# Editing a minibinder against a DUF6916 family protein from *Methylovulum miyakonense*

Target sequence: MLDTVCAQNFNPHIGKACRLSHPDGLSFDLVIDSVTETPKLQRPQDIRTPFSVLLTGDLTASFHLGTFTIEVDGATFLSDVYIERVAPPWGLEPDKAFYQIIFN

Starting binder: MTLEEKIKETARRHRDRILALPPSERQKAISEALRALYRILYGVTPPTGLPDPPPPGKDARMSFEERQRLVEIIFQ

Computed backbone of the complex, before any changes:
């Protein structure tokens, strides 16, 4: 669930391809590139350390934003995840599409 | 009101709104808050819909790092 997922649930999948599917039948293949925790933002009532996920995809088959089901290794990993395209991280080549998910 | 005060008040209002939402709605609300803060800081709203691929040097989306800095402002 989106309120309980944590960085360690993503860690085994770093470097793996994932498939994003939209209820309309559209799908996109991305790679889970990295996970960044921000423990200094954790509030006392939080059940997880806040984190964000960087994903990459092919520029020729990209999207701007959407809410997707994420599959990894042929199995549903997460549902109802809002994912948005971002500009390339500083120092990285703009030869890929970059996306971010923010879990606060 | 100073710029700093405006940023802090806007961040507080968005944080309170985000934390009152169901978890499935928070990611989108965070994105809206980031754009609101960016507009206060820089006087423009970053686009969500650009041609793909954008022309070189003209990707006006927020970067991963810019979004993380603004998330810190919202939630610290």
């Amino acid at each position: 669930m989106l309120d309980t997922v944590c960085a360690q649930n993503f860690n085994p999948h770093i470097g793996k391809a994932c498939r994003l599917s939209h209820p309309d039948g559209l799908s996109f293949d991305l790679v889970i590139d990295s996970v960044t925790e921000t423990p200094k933002l954790q509030r006392p009532q939080d059940i997880r350390t806040p984190f964000s996920v960087l994903l990459t995809g092919d520029l020729t088959a990209s999207f701007h934003l959407g809410t997707f089901t994420i599959e990894v290794d042929g199995a549903t990993f997460l549902s109802d995840v809002y994912i948005e395209r971002v500009a390339p991280p500083w120092g990285l080549e703009p030869d890929k599409a970059f996306y971010q998910i923010i879990f606060n | 009101m100073t710029l700093e005060e405006k940023i802090k008040e806007t961040a507080r209002r968005h944080r309170d709104r985000i934390l009152a939402l169901p978890p499935s709605e928070r990611q989108k609300a965070i994105s809206e808050a980031l754009r609101a803060l960016y507009r206060i800081l820089y006087g423009v709203t970053p686009p969500t819909g650009l041609p793909d691929p954008p022309p070189p040097g003209k990707d006006a989306r927020m970067s991963f790092e810019e979004r993380q800095r603004l998330v810190e402002i919202i939630f610290q």

All structures and binding effects described here were computed, and none was measured.

## Candidate 1: L19M/S24R/E65G

L19M/S24R/E65G left the binder about equally good in predicted binding. Binder Arg24 formed a salt bridge with target Asp3, which serine could not do, while Met19 rested on target Gln45 instead of Arg43. Gly65 gave up the glutamate's contacts with target Pro89 and Trp90. Gains and losses may have cancelled, and the starting design remained the current lead.

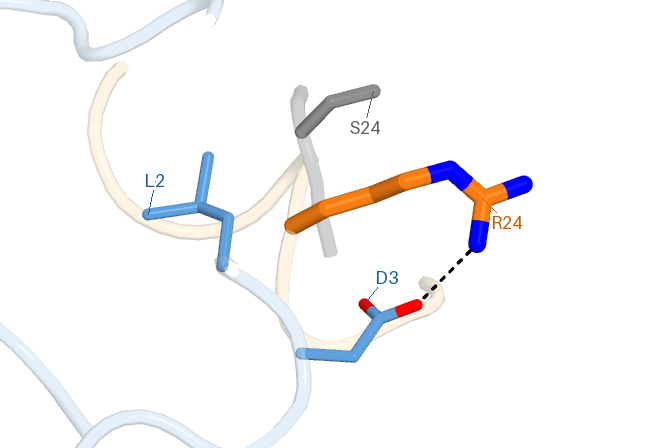
S24R beside target Leu2 and Asp3, with the old side chain gray, the new one orange and target residues blue. Throughout, dashed lines are the polar contacts of just the one model drawn; the text goes by what most predictions agree on, which may be fewer bonds.

## Candidate 2: D59E/E72L

Against the current lead, D59E/E72L likely lost on binding. Binder residue 59 still lay against target Ala87. Leu72 still touched target Lys40 and Leu41 but, being uncharged, lost the salt bridge to Lys40, a plausible cost.

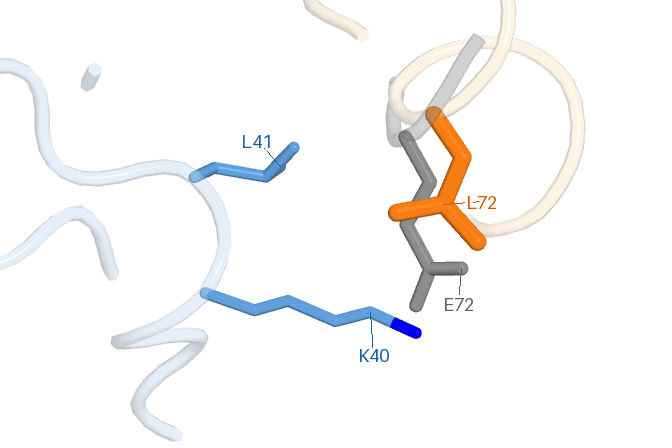
E72L beside target Lys40 and Leu41.

## Candidate 3: V71Y

In the model, V71Y appeared to compromise binding. The tyrosine kept the valine's contact with target Ile102, reached Leu41 and hydrogen-bonded to Asn104. These additions did not explain the decline, although neighboring binder Glu72 stopped packing against target Lys40, perhaps disturbed by the larger ring.

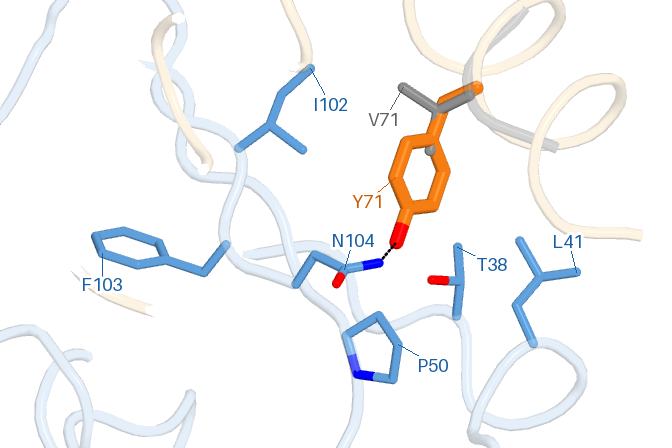
V71Y among target residues including Leu41, Ile102 and Asn104.

## Candidate 4: R15M/I30F/E65R

Edited by R15M/I30F/E65R, the binder was predicted to bind far less strongly. The edits removed a positive charge near target Arg43, enlarged the side chain on target Ile102 and reversed the charge beside target Pro89 and Trp90. The complex could not be modelled reliably, so the cause remained unknown.

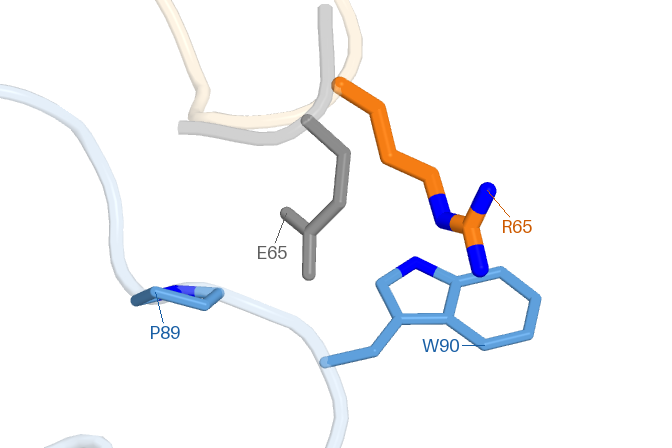
E65R with target Pro89 and Trp90.

## Candidate 5: P22S/F64Y/R67K

Once P22S/F64Y/R67K was made, the modelled interaction was undermined. Binder Ser22 only grazed target Asp3, and Tyr64 added contacts with target Ala87 and Pro89. Lys67 kept the salt bridge to target Glu84 but lost arginine's hydrogen bond to Gln100 and its contact with Val86. Arginine's broader charged group may serve these neighbors better.

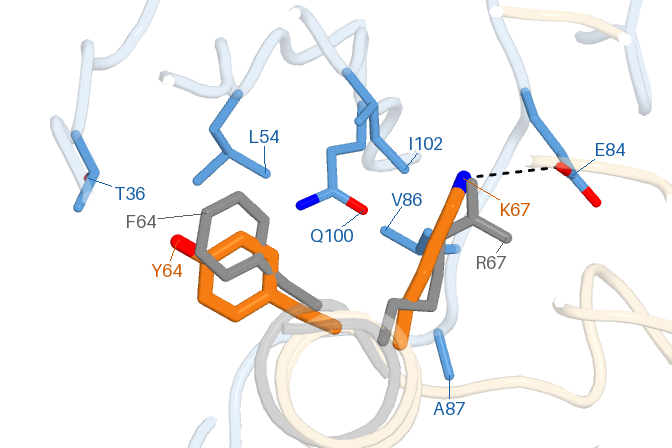
F64Y/R67K among target residues including Leu54, Glu84 and Gln100.

## Candidate 6: S31G/R61Y

S31G/R61Y made for a stronger predicted binder. Binder Arg61 had placed a positive charge beside target Arg85. Tyr61 instead hydrogen-bonded to Arg85 and His64 and lay against both. Gly31 surrendered serine's hydrogen bond to target Glu84, so relief of repulsion at position 61 seemed the likelier benefit, though neither edit was tested alone. This candidate became the current lead.

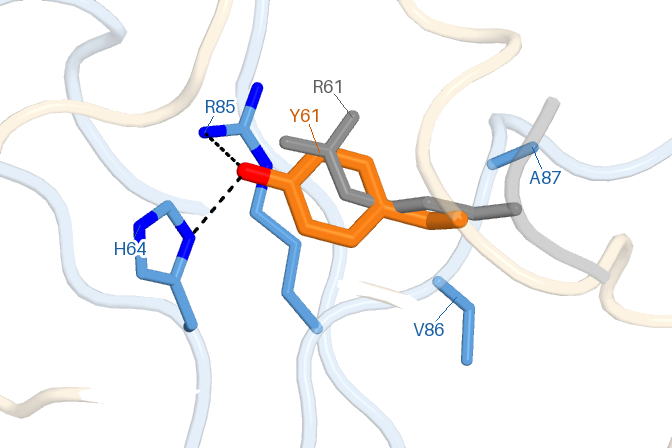
R61Y beside target His64, Arg85, Val86 and Ala87.

## Candidate 7: P54L/M62L

P54L/M62L was predicted to lose to the current lead on binding. Binder Leu54 merely brushed target His64, and Leu62 kept the main-chain hydrogen bond to target Ala87. Next door, binder Tyr61 lost its hydrogen bond to target Arg85 and its packing on His64, suggesting a less favorably seated loop.

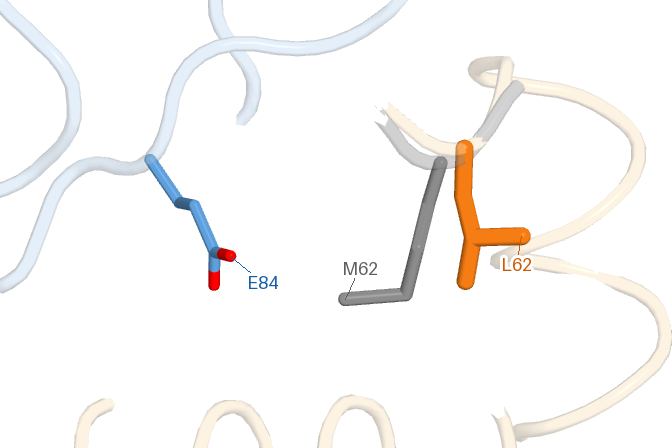
M62L with target Glu84.

## Candidate 8: G31D/Q76H

G31D/Q76H appeared to weaken computed binding. Binder Asp31 hydrogen-bonded to target Tyr82, which glycine had scarcely reached, but brought a negative charge close to target Glu84. That repulsion may have outweighed the new bond. Terminal His76 made only glancing contact with target Leu41 and Arg43.

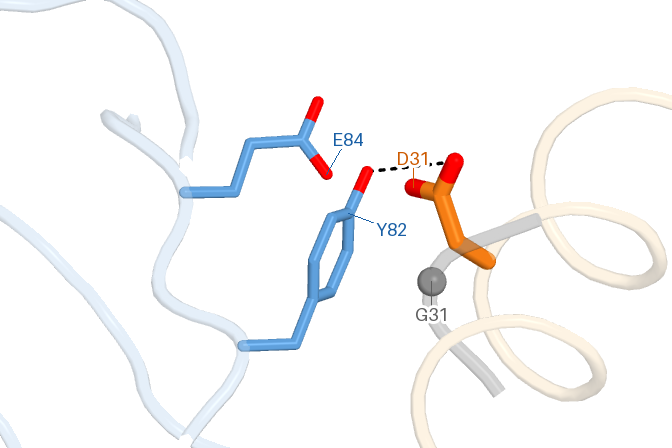
G31D beside target Tyr82 and Glu84.

## Candidate 9: M62L

With M62L alone, the binder was expected to bind less strongly. The backbone bond to target Ala87 survived, as it needs no particular side chain. As in candidate 7, binder Tyr61 lost its hydrogen bond to target Arg85, hinting at an indirect cost in this setting.

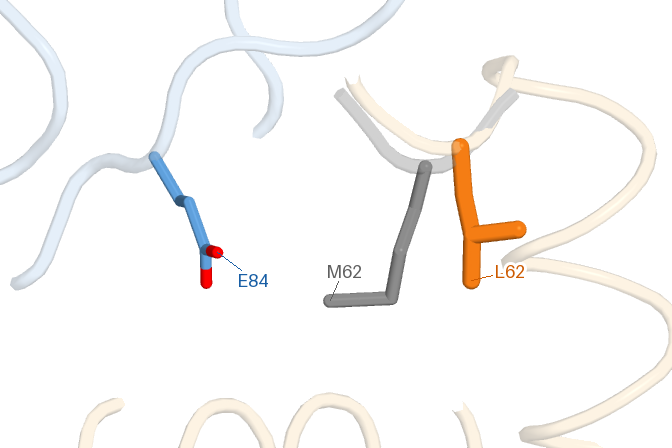
M62L shown with target Glu84.

## Candidate 10: G49S

Once G49S was introduced, the predicted interaction weakened. Binder Gly49 had formed a backbone hydrogen bond with target His64, whereas serine hardly touched that residue. Glycine permits backbone angles that other residues disfavor, and this loop arrangement may have relied on them.

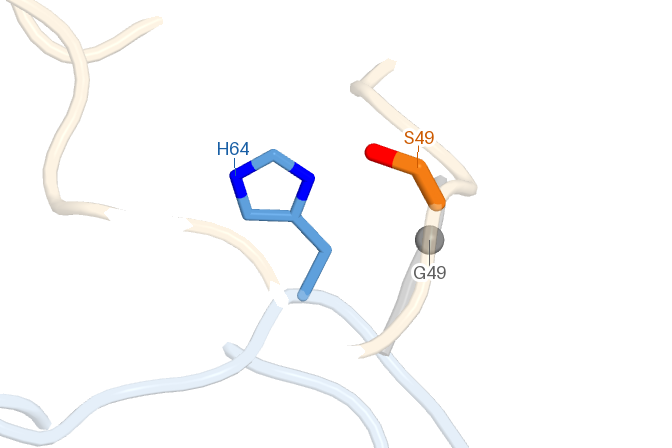
G49S beside target His64.

## Candidate 11: D59H

D59H left predicted binding about as good as before. Neither aspartate nor histidine at this binder loop position held a lasting contact with the target, which probably explained the tolerance. The current lead was kept.

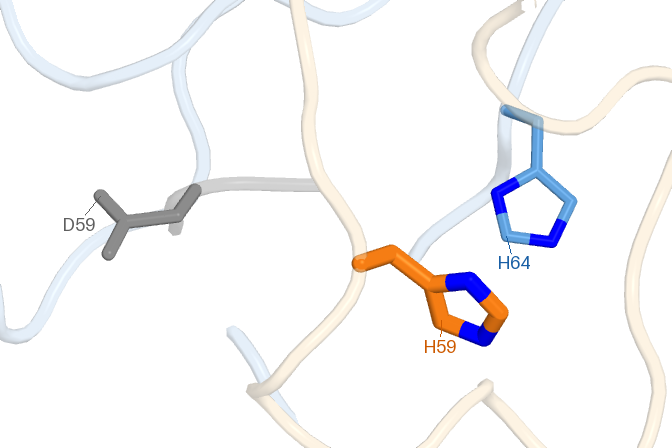
D59H near target His64, with the old binder laid onto the new pose.

## Candidate 12: I40T/T48S/M62L

Against the current lead, I40T/T48S/M62L likely won on binding. Local contacts did not explain why: binder residue 40 stayed off the target, residue 48 still lay on target Leu65, and residue 62 still bonded to target Ala87. Elsewhere, binder Arg26 gained a salt bridge to target Asp46, and binder Gln27 engaged target Tyr82. Since M62L alone had been unfavorable, the gain probably depended on one or both companion edits. All three were carried forward.

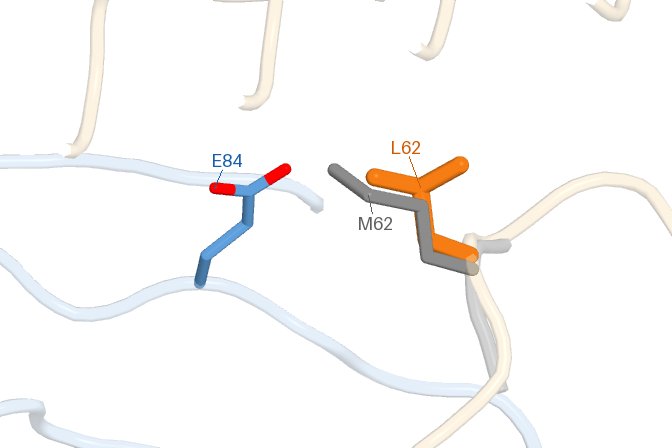
M62L and target Glu84.

## Candidate 13: I30L/P47T/L62F

In the calculations, I30L/P47T/L62F appeared to compromise binding. Binder Ile30 had sat against target Ile102, and Pro47 against target His64, but their replacements only skimmed those residues. Phe62 retained the backbone bond to target Ala87. Looser packing was a plausible cause.

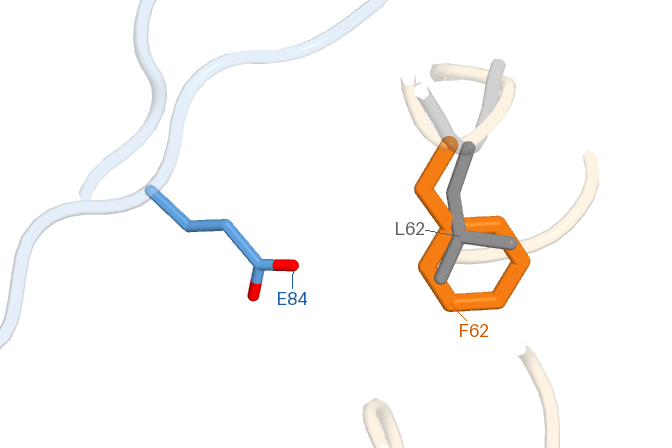
L62F with target Glu84.

## Candidate 14: G49S

Edited by G49S, the current lead was predicted to bind about as strongly, and the edit was not retained. Unlike in candidate 10, binder Gly49 had no persistent target contact to lose, and serine made none. Glycine apparently mattered only while it was bonded to target His64.

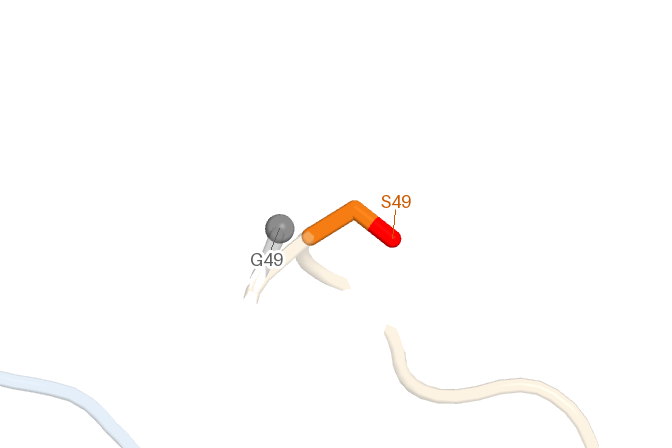
G49S, with no target residue close enough to be drawn.

## Candidate 15: P23A/I30W

Once P23A/I30W was made, the modelled interaction was severely undermined. Binder Ala23 loosened proline's contact with target Asp3. Trp30 still met target Ile102, but the binder shifted, and its Leu50 lost contact with target Phe63 and Phe68. The bulky indole may have forced that movement, though its effect was not isolated.

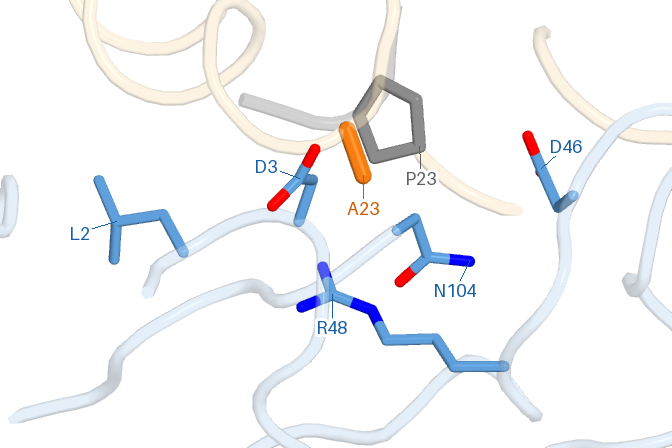
P23A among target residues including Leu2, Asp3 and Arg48.

## Candidate 16: R26Y/P46L

R26Y/P46L left a much weaker predicted binder. Binder Tyr26 rested on target Asn104 but lost arginine's hydrogen bond to that residue's backbone and its salt bridge to Asp46. Leu46 added target His64 to the existing Leu65 contact, yet removed proline's restraint on the loop. Either edit could have been costly.

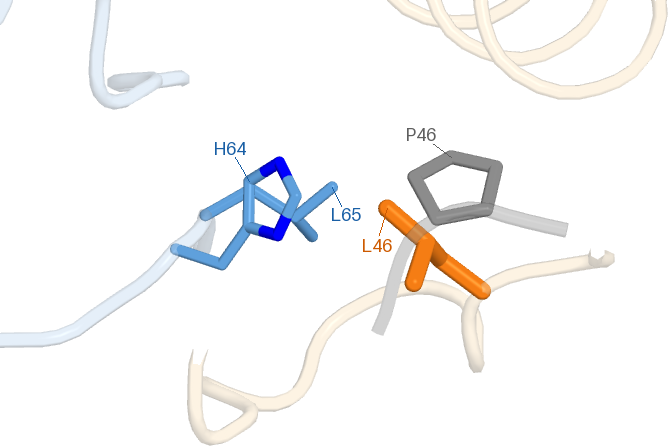
P46L beside target His64 and Leu65.

## Candidate 17: P51F

P51F was predicted to beat the current lead on binding. Binder Pro51 had touched target Leu26 and Phe28, and phenylalanine extended that contact to Phe63, probably covering the hydrophobic patch more fully. Replacing proline also freed the backbone, and adjacent binder Leu50 gained a main-chain hydrogen bond to target His64. This candidate became the current lead.

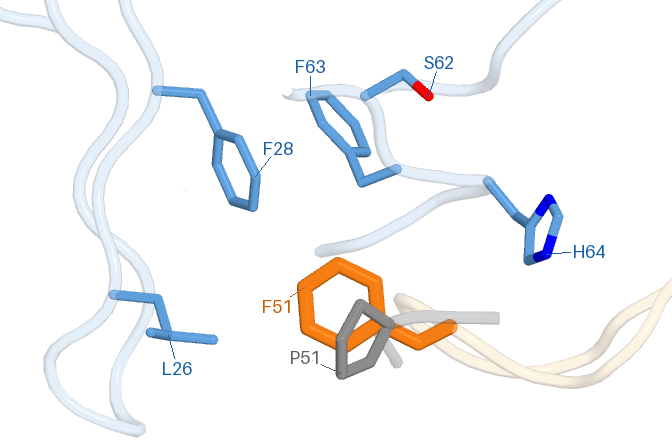
P51F beside target Leu26, Phe28 and Phe63, with the old binder laid onto the new pose.

## Candidate 18: L50Y/Y61L

L50Y/Y61L appeared to reduce modelled binding. Binder Leu50 had nestled against target His22, Phe28, Phe63 and Phe68. The larger, more polar tyrosine kept His22 and reached Leu26 but left the phenylalanines. Binder Leu61 could not reproduce tyrosine's hydrogen bonds to target His64 and Arg85. Both losses may have contributed.

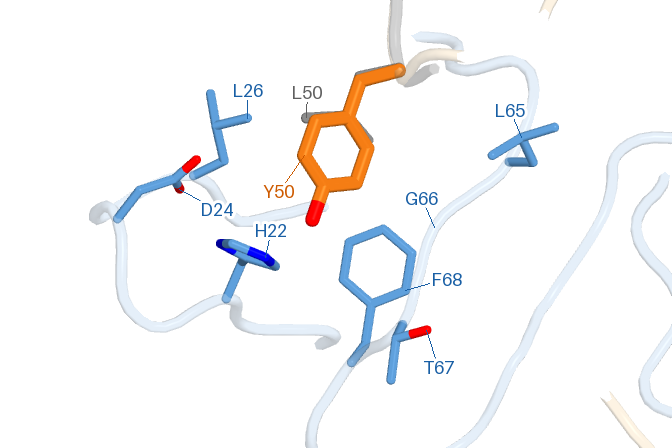
L50Y among target residues including His22, Leu26 and Phe68.

## The final design

Candidate 17, carrying S31G/I40T/T48S/P51F/R61Y/M62L, was best overall. It was predicted to bind far better than the starting design, with a confidently modelled interface.

Final binder: MTLEEKIKETARRHRDRILALPPSERQKAIGEALRALYRTLYGVTPPSGLFDPPPPGKDAYLSFEERQRLVEIIFQ

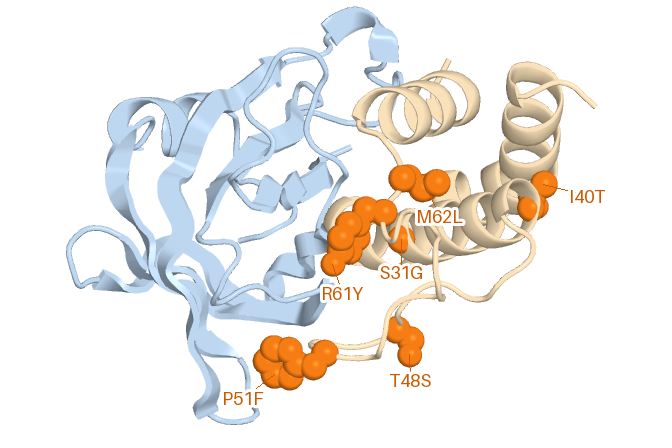
The final complex, with the target pale blue, the binder pale orange and side chains that differ from the start as orange spheres.

## What this target wants from a binder

The predictions favored hydrophobic cover for target Leu26, Phe28, Phe63 and Phe68, supplied by binder Leu50 and Phe51. Of these, only Phe51 was supported by a single edit. They also favored uncharged, hydrogen-bonding Tyr61 beside target His64 and Arg85, and arginines at binder positions 26 and 67 opposite target Asp46 and Glu84. Binder Ile30 on target Ile102 and binder Pro47 on target His64 provided close packing, while the backbones of binder residues 50 and 62 bonded to target His64 and Ala87.

The predictions disfavored tyrosine at binder position 71 and, with less certainty because edits came together, large aromatics at 30, tyrosine at 50 and like charges facing target Glu84 or Arg85. Edits at binder positions 49 and 62 fared differently in different settings, so each is best judged alongside the rest of the sequence.